Engineer: The target is a PqqD family protein from Sulfolobaceae: MELKKRIKLKEEKFGVVVFDTETEKVFVTNNIGKEIIEKLKEGKNLNQIVDELVKEYEEDSEQIRKDVNEFIEQLKKMDLVKE

The starting binder is a nanobody: QVQLVESGGGLVQPGGSLRLSCAASGSDFDIYFRGWYRQAPGKQRELVAHIDADGSTFYADSVKGRFTISRDNAKNTVYLQMNSLKPEDTAVYYCNEFALPDDDDSPVREVKKASWGQGTQVTVSS

The predicted pose of the binder on its target:
């Protein structure tokens, strides 16, 4: 799972601005989405992403896994990632 | 409906300068981002620079130190000052703008208010 190469990212204080250079669409994330995207860029898999977020937040690992899965599914629906 | 009008493109020699303008008309002054993209023949459109509502700026690495984005709110205009131009800067330059949705809690969302101008040609050639 990785971001498509046509995607350009700009870090912001509120999150990340995501530019799809092929469709000309723009997306924005909050700071949680920014963290997940940064870990995807580092080549981390779902389990690694969840484990690191569990250390950072007070929620249990099953809720964090659910939230990460939902975020990844949104990226797939927006055509921003490849498998 | 926001209308964007770009101007200031042209033919310039390597090392020269141009200043692009993007005038917005027709409405929504609460635009959060204004920026410039460019597209060279046979290449994908790429981000060049952004300026946000608080005046914070962003530049692509390829133009950092050479290009400056600025705005004049009284004229509803965003500028791109391009110095030390190189042949690889040759492209059609597009301005765009968008506003963030009111929902700040969503982890990711599409910006539906993005607008694009028609583009202005910049050619850097001896």
């Amino acid at each position: 799972m990785e971001l498509k190469k046509r995607i350009k990212l700009k870090e912001e204080k509120f999150g990340v601005v995501v530019f799809d250079t092929e469709t000309e669409k723009v997306f924005v994330t909050n700071n949680i989405g920014k963290e997940i995207i940064e870990k995807l860029k580092e080549g981390k898999n779902l389990n690694q992403i969840v484990d690191e977020l569990v250390k950072e937040y007070e929620e249990d690992s099953e809720q964090i896994r659910k939230d990460v899965n939902e975020f990844i599914e949104q990226l797939k629906k927006m055509d921003l990632v490849k498998e | 409906q926001v209308q964007l009008v770009e101007s200031g493109g042209g033919l310039v020699q390597p090392g020269g300068s141009l200043r692009l303008s993007c005038a917005a008309s027709g409405s929504d002054f609460d635009i959060y981002f204004r920026g410039w993209y460019r597209q060279a023949p046979g290449k994908q459109r790429e981000l060049v620079a952004h300026i946000d509502a608080d005046g914070s700026t962003f530049y692509a690495d390829s133009v950092k130190g050479r290009f400056t984005i600025s705005r004049d709110n009284a004229k509803n205009t965003v500028y791109l000052q391009m110095n030390s131009l190189k042949p690889e800067d040759t492209a059609v330059y597009y301005c765009n703008e968008f506003a963030l949705p009111d929902d700040d809690d969503s982890p990711v969302r599409e910006v539906k208010k993005a607008s694009w101008g028609q583009g202005t040609q910049v050619t850097v050639s001896s």

How does it sit, numbering each chain sequentially?

Analyst: Its CDR3 pairs backbone to backbone with target Val26, Val28 and Asn30, and reaches a helix around target Phe71. CDR1, CDR2 and the framework cover target Lys10, Glu12, Phe14 and Phe19. All structures and binding outcomes here are computed predictions, not laboratory measurements. Each trial mutates the template, the best design so far.

Engineer: What about H50I, F98Q and P101A? Binder His50 touches target Lys10 and Phe19, while binder Phe98 and Pro101 meet target Val26 and Val28, respectively.

Analyst: The modelled interface deteriorates, so the template stays. No reliable placement emerges. Removing three rings may strip cover from the target's strands, but no single mutation can be blamed.

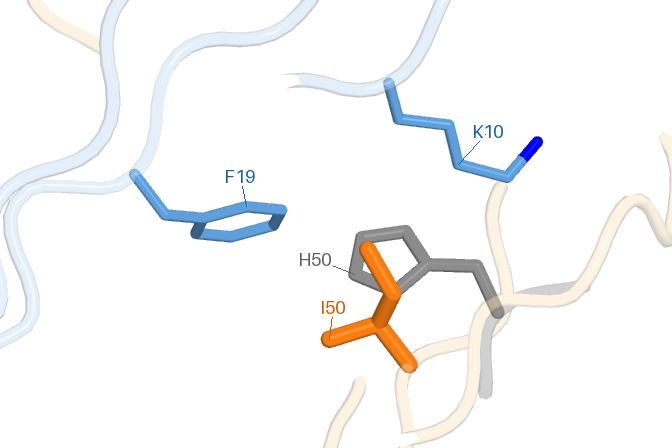
H50I beside target Lys10 and Phe19, with the old side chain gray, the new one orange and target residues blue. Here and below, any dashes link polar atoms that lie close in one sampled model; the text follows the consensus of the predictions, so the two can differ.

Engineer: And P107M, V108F and A114Q, in CDR3? Pro107 contacts target Asn30 and Phe71, Val108 meets target Thr29, Phe71, Gln74 and Met78, and Ala114 has no lasting partner.

Analyst: They are predicted to boost binding, and all enter the template. Binder Met107 reaches target Ile32 and Asp67, Phe108 adds target Phe27, Leu75 and Leu80, and Gln114 grazes target Glu24 and Val26. Binder Ser106 gains a backbone hydrogen bond to target Asn30. The larger side chains probably fill the hydrophobic space between strand and helix, though the credit belongs to the set.

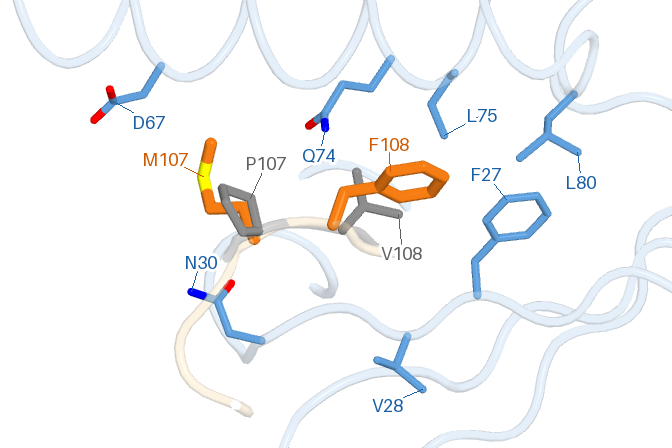
V108F and P107M among target Phe27, Asn30, Asp67, Gln74, Leu75 and Leu80.

Engineer: How do F33Y and D102L fare? Phe33 in CDR1 now rests on target Phe19, and Asp102 in CDR3 holds no contact.

Analyst: The pair outperforms the template in silico and is carried forward. Binder Tyr33 hydrogen-bonds to target Glu12, as binder Tyr32 stops doing so, and touches target Val17 and Phe19. Binder Leu102 has no stable partner here, while Gln114 bonds to the backbone of target Glu24. Tyrosine plausibly suits a hydrophobic patch with an acidic edge, but its effect is not isolated.

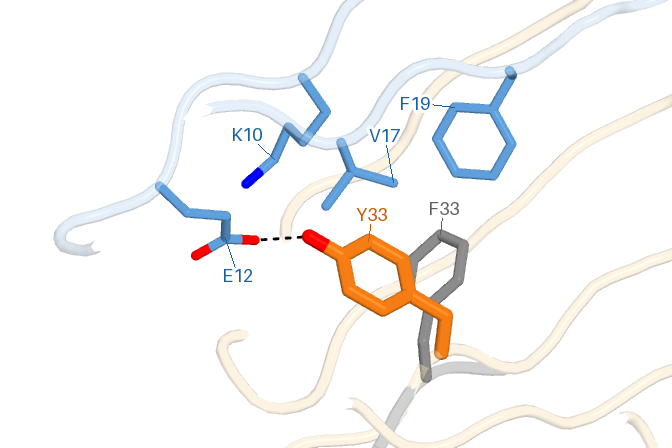
F33Y near target Lys10, Glu12, Val17 and Phe19.

Engineer: What of F58Y, M107L and Q114R? Phe58 in CDR2 touches target Lys8, binder Met107 meets target Asn30, Asp67 and Phe71, and Gln114 makes that backbone bond.

Analyst: The modelled interface holds level, and the template stays. Binder Tyr58 bonds to the backbone of target Leu9, and Leu107 still reaches target Phe71. However, binder Arg114 loses contact, and binder Arg45 loses its salt bridge to target Glu24. Gains and losses may cancel.

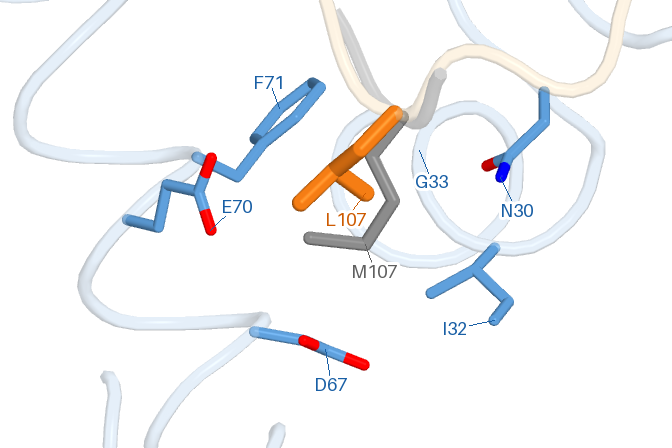
M107L near target Asn30, Ile32, Asp67 and Phe71.

Engineer: And R109L? Binder Arg109 lies against target Val28 and pairs with its backbone.

Analyst: It is predicted to be harmless, but is not adopted. Leucine keeps both contacts, so the charge seems dispensable.

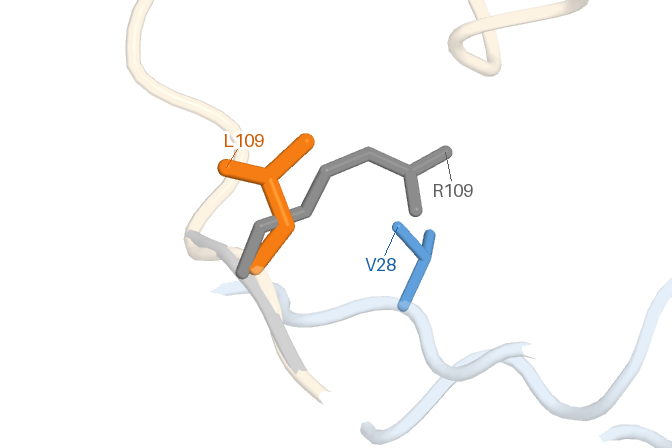
R109L beside target Val28.

Engineer: What does L100V do? Leu100 in CDR3 sits against target Phe14 and Val28.

Analyst: The modelled interface improves, and Val100 joins the template. It keeps both partners. Elsewhere, binder Tyr37 gains target Glu24 and Tyr33 leaves target Phe19. The shorter side chain may seat the loop better, though the contacts offer no clear explanation.

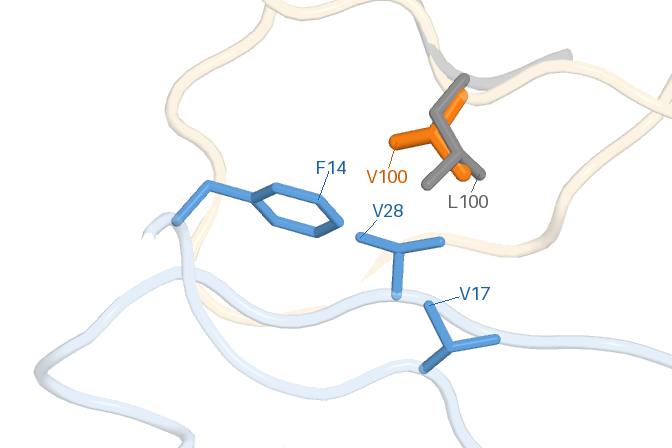
L100V among target Phe14, Val17 and Val28.

Engineer: How about V111I with Q114V? Binder Val111 touches target Val26 and pairs with its backbone, while Gln114 bonds to the backbone of target Glu24.

Analyst: They are predicted to diminish binding sharply and are dropped. Binder Ile111 adds target Val28, but Val114 only brushes target Val26, and binder Met107 loses a backbone bond to target Asn30. Valine's side chain cannot hydrogen-bond, and isoleucine may crowd the paired strands; either could contribute.

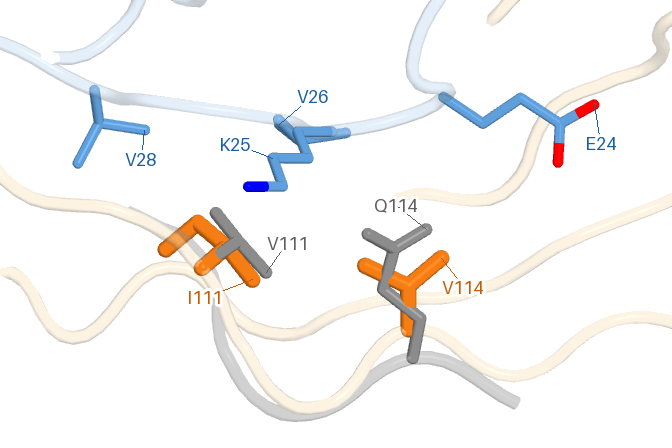
V111I and Q114V along target Glu24, Lys25, Val26 and Val28.

Engineer: And Y33F with F98V? Binder Tyr33 bonds to target Glu12 and touches target Val17, while Phe98 covers target Val17, Phe19 and Val26.

Analyst: This trial underperforms in silico, leaving the template unchanged. Binder Phe33 stays in contact but lacks the hydrogen bond, and Val98 reaches only target Val26. The missing hydroxyl, the thinner hydrophobic cover or both probably matter.

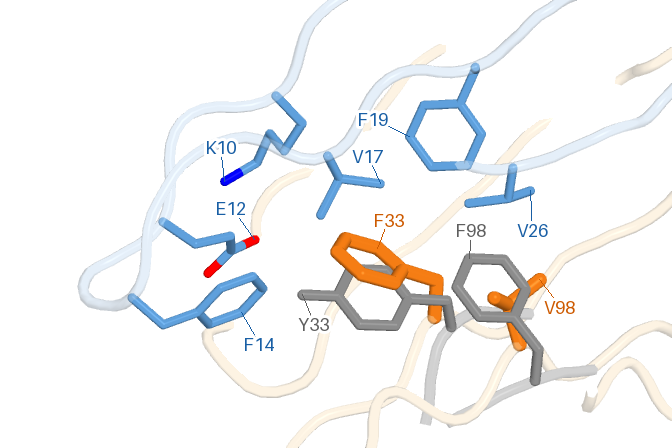
Y33F and F98V facing target Glu12, Val17, Phe19 and Val26.

Engineer: What if the same residues, with those same contacts, undergo Y33R and F98M?

Analyst: The modelled interface deteriorates greatly, and neither is kept. Binder Arg33 forms a salt bridge with target Glu12 but approaches the positive target Lys10. Binder Met98 retains only target Val26, and the nanobody shifts. Repulsion and lost aromatic cover may outweigh the bridge.

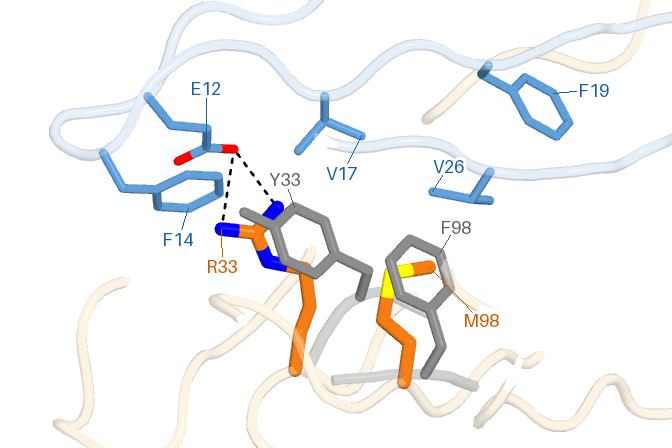
Y33R and F98M facing target Glu12, Val17, Phe19 and Val26.

Engineer: What about R109Y, where the binder's arginine pairs with and leans on target Val28?

Analyst: Predicted binding is about the same, so arginine stays. Tyrosine preserves both contacts, as leucine does, suggesting that this position works mainly through its backbone.

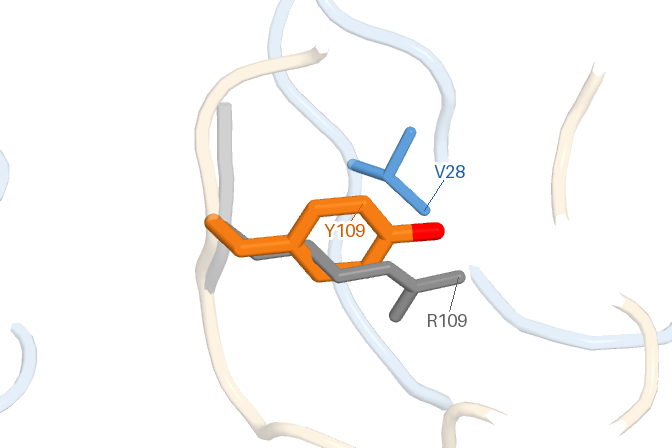
R109Y beside target Val28.

Engineer: And D52N? Asp52 in CDR2 has a salt bridge to target Lys10 and lies near the acidic target Glu12.

Analyst: This mutation is predicted to be helpful and enters the template. Binder Asn52 still touches target Lys10. Relief from repulsion is probably worth more than the lost salt bridge.

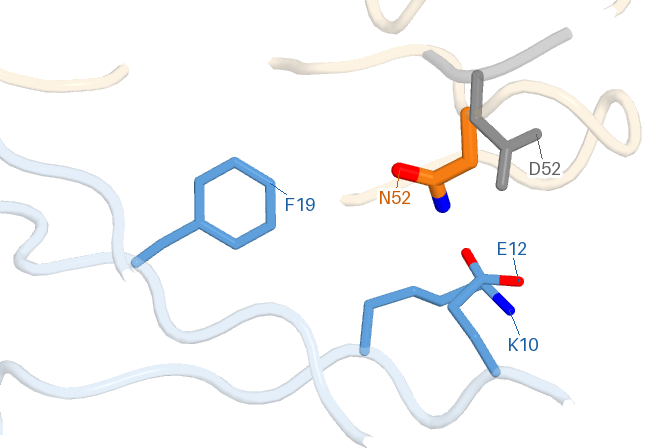
D52N near target Lys10, Glu12 and Phe19.

Engineer: How does L102F fare? In this template, binder Leu102 touches target Phe14.

Analyst: It is predicted to be harmful, so leucine remains. The new ring makes no lasting contact, perhaps because it is too bulky to settle where leucine does.

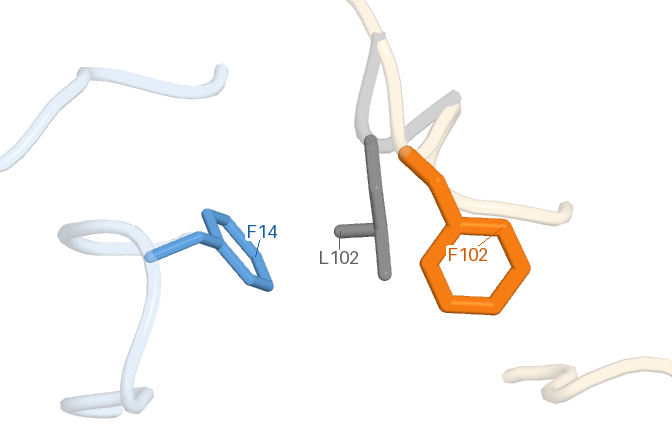
L102F near target Phe14.

Engineer: What of F98N, V100F and R109M in CDR3? Phe98 covers target Val17, Phe19 and Val26, Val100 meets target Phe14 and Val28, and Arg109 pairs with target Val28.

Analyst: The combination underperforms badly in silico and is discarded. With no dependable placement, there are no contacts to read. Since binder position 109 tolerates other residues, polarity at 98 or bulk at 100 seems the likelier cause.

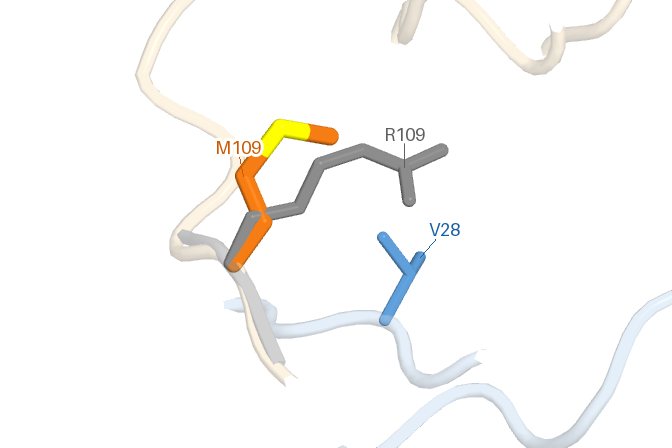
R109M beside target Val28.

Engineer: And Y32N? Tyr32 in CDR1 now has no regular partner.

Analyst: The modelled interface is essentially unchanged, and so the template stays. Asparagine finds no partner either, which probably explains it.

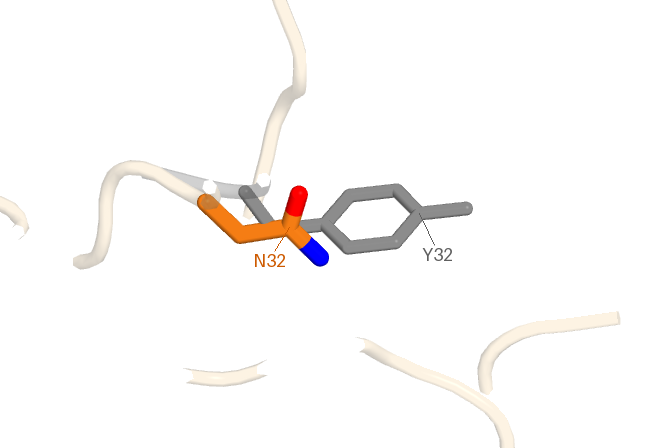
Y32N, with no target residue close enough to draw.

Engineer: What about S56G and F58H in CDR2? Ser56 skims target Lys10, and Phe58 rests against target Lys8.

Analyst: Together they are predicted to diminish binding and are left out. Binder Gly56 loses contact, and His58 meets target Lys10 instead. In the framework, Asp61 loses its salt bridge to target Lys8, and Leu47 its backbone bond to target Thr21. A looser loop or a smaller, more polar ring may unsettle this edge.

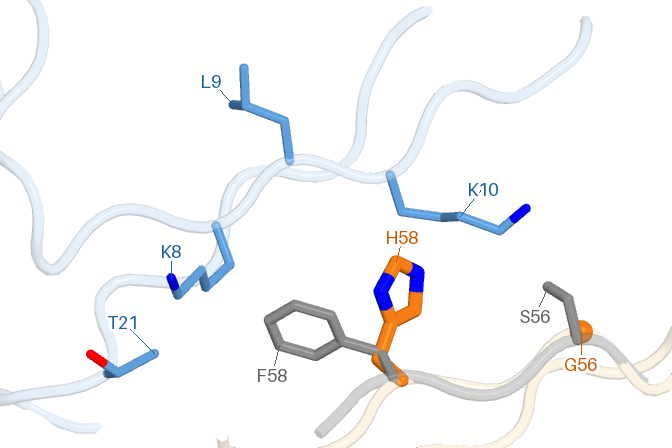
F58H and S56G near target Lys8, Leu9, Lys10 and Thr21.

Engineer: And K113E? Lys113 in CDR3 has no persistent contact.

Analyst: The charge reversal is predicted to be harmless, but is not adopted. Glutamate also stays clear of the target, so charge here seems to matter little.

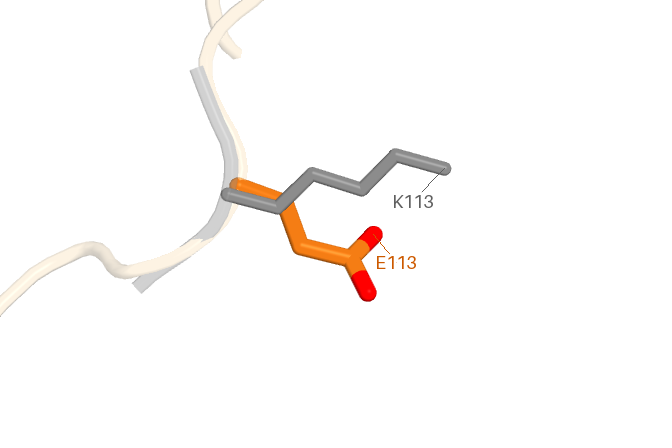
K113E, with no target residue close enough to draw.

Engineer: Which design is best overall?

Analyst: The one carrying F33Y, D52N, L100V, D102L, P107M, V108F and A114Q far outperforms the start in silico, with a confidently predicted interface: QVQLVESGGGLVQPGGSLRLSCAASGSDFDIYYRGWYRQAPGKQRELVAHINADGSTFYADSVKGRFTISRDNAKNTVYLQMNSLKPEDTAVYYCNEFAVPLDDDSMFREVKKQSWGQGTQVTVSS

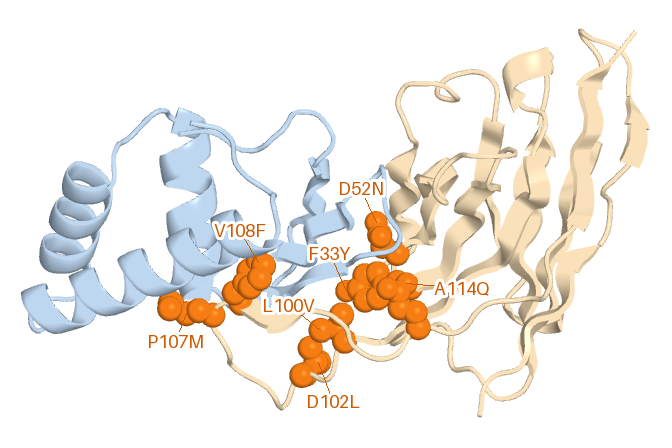
The final complex, with the target pale blue, the binder pale orange and side chains that differ from the start as orange spheres.

Engineer: What does this target want from a binder?

Analyst: The predictions favor a CDR3 whose backbone pairs with target Val26, Val28 and Asn30, with large hydrophobic residues at binder positions 107 and 108 against the helix bearing target Phe71. Over the target's strands, they favor binder Phe98, a compact Val100 and Leu102. At the polar edges, they favor binder Tyr33 bonding to target Glu12, a neutral Asn52 beside target Lys10, and Gln114 reaching the backbone of target Glu24. Binder positions 32, 109 and 113 look tolerant.

They disfavor charge at binder positions 33 and 52, where the target presents both signs, and phenylalanine at 102. Every trial replacing binder Phe98 also fares worse, as do V111I with Q114V and S56G with F58H, though these warnings, like the one for position 33, rest on combined mutations.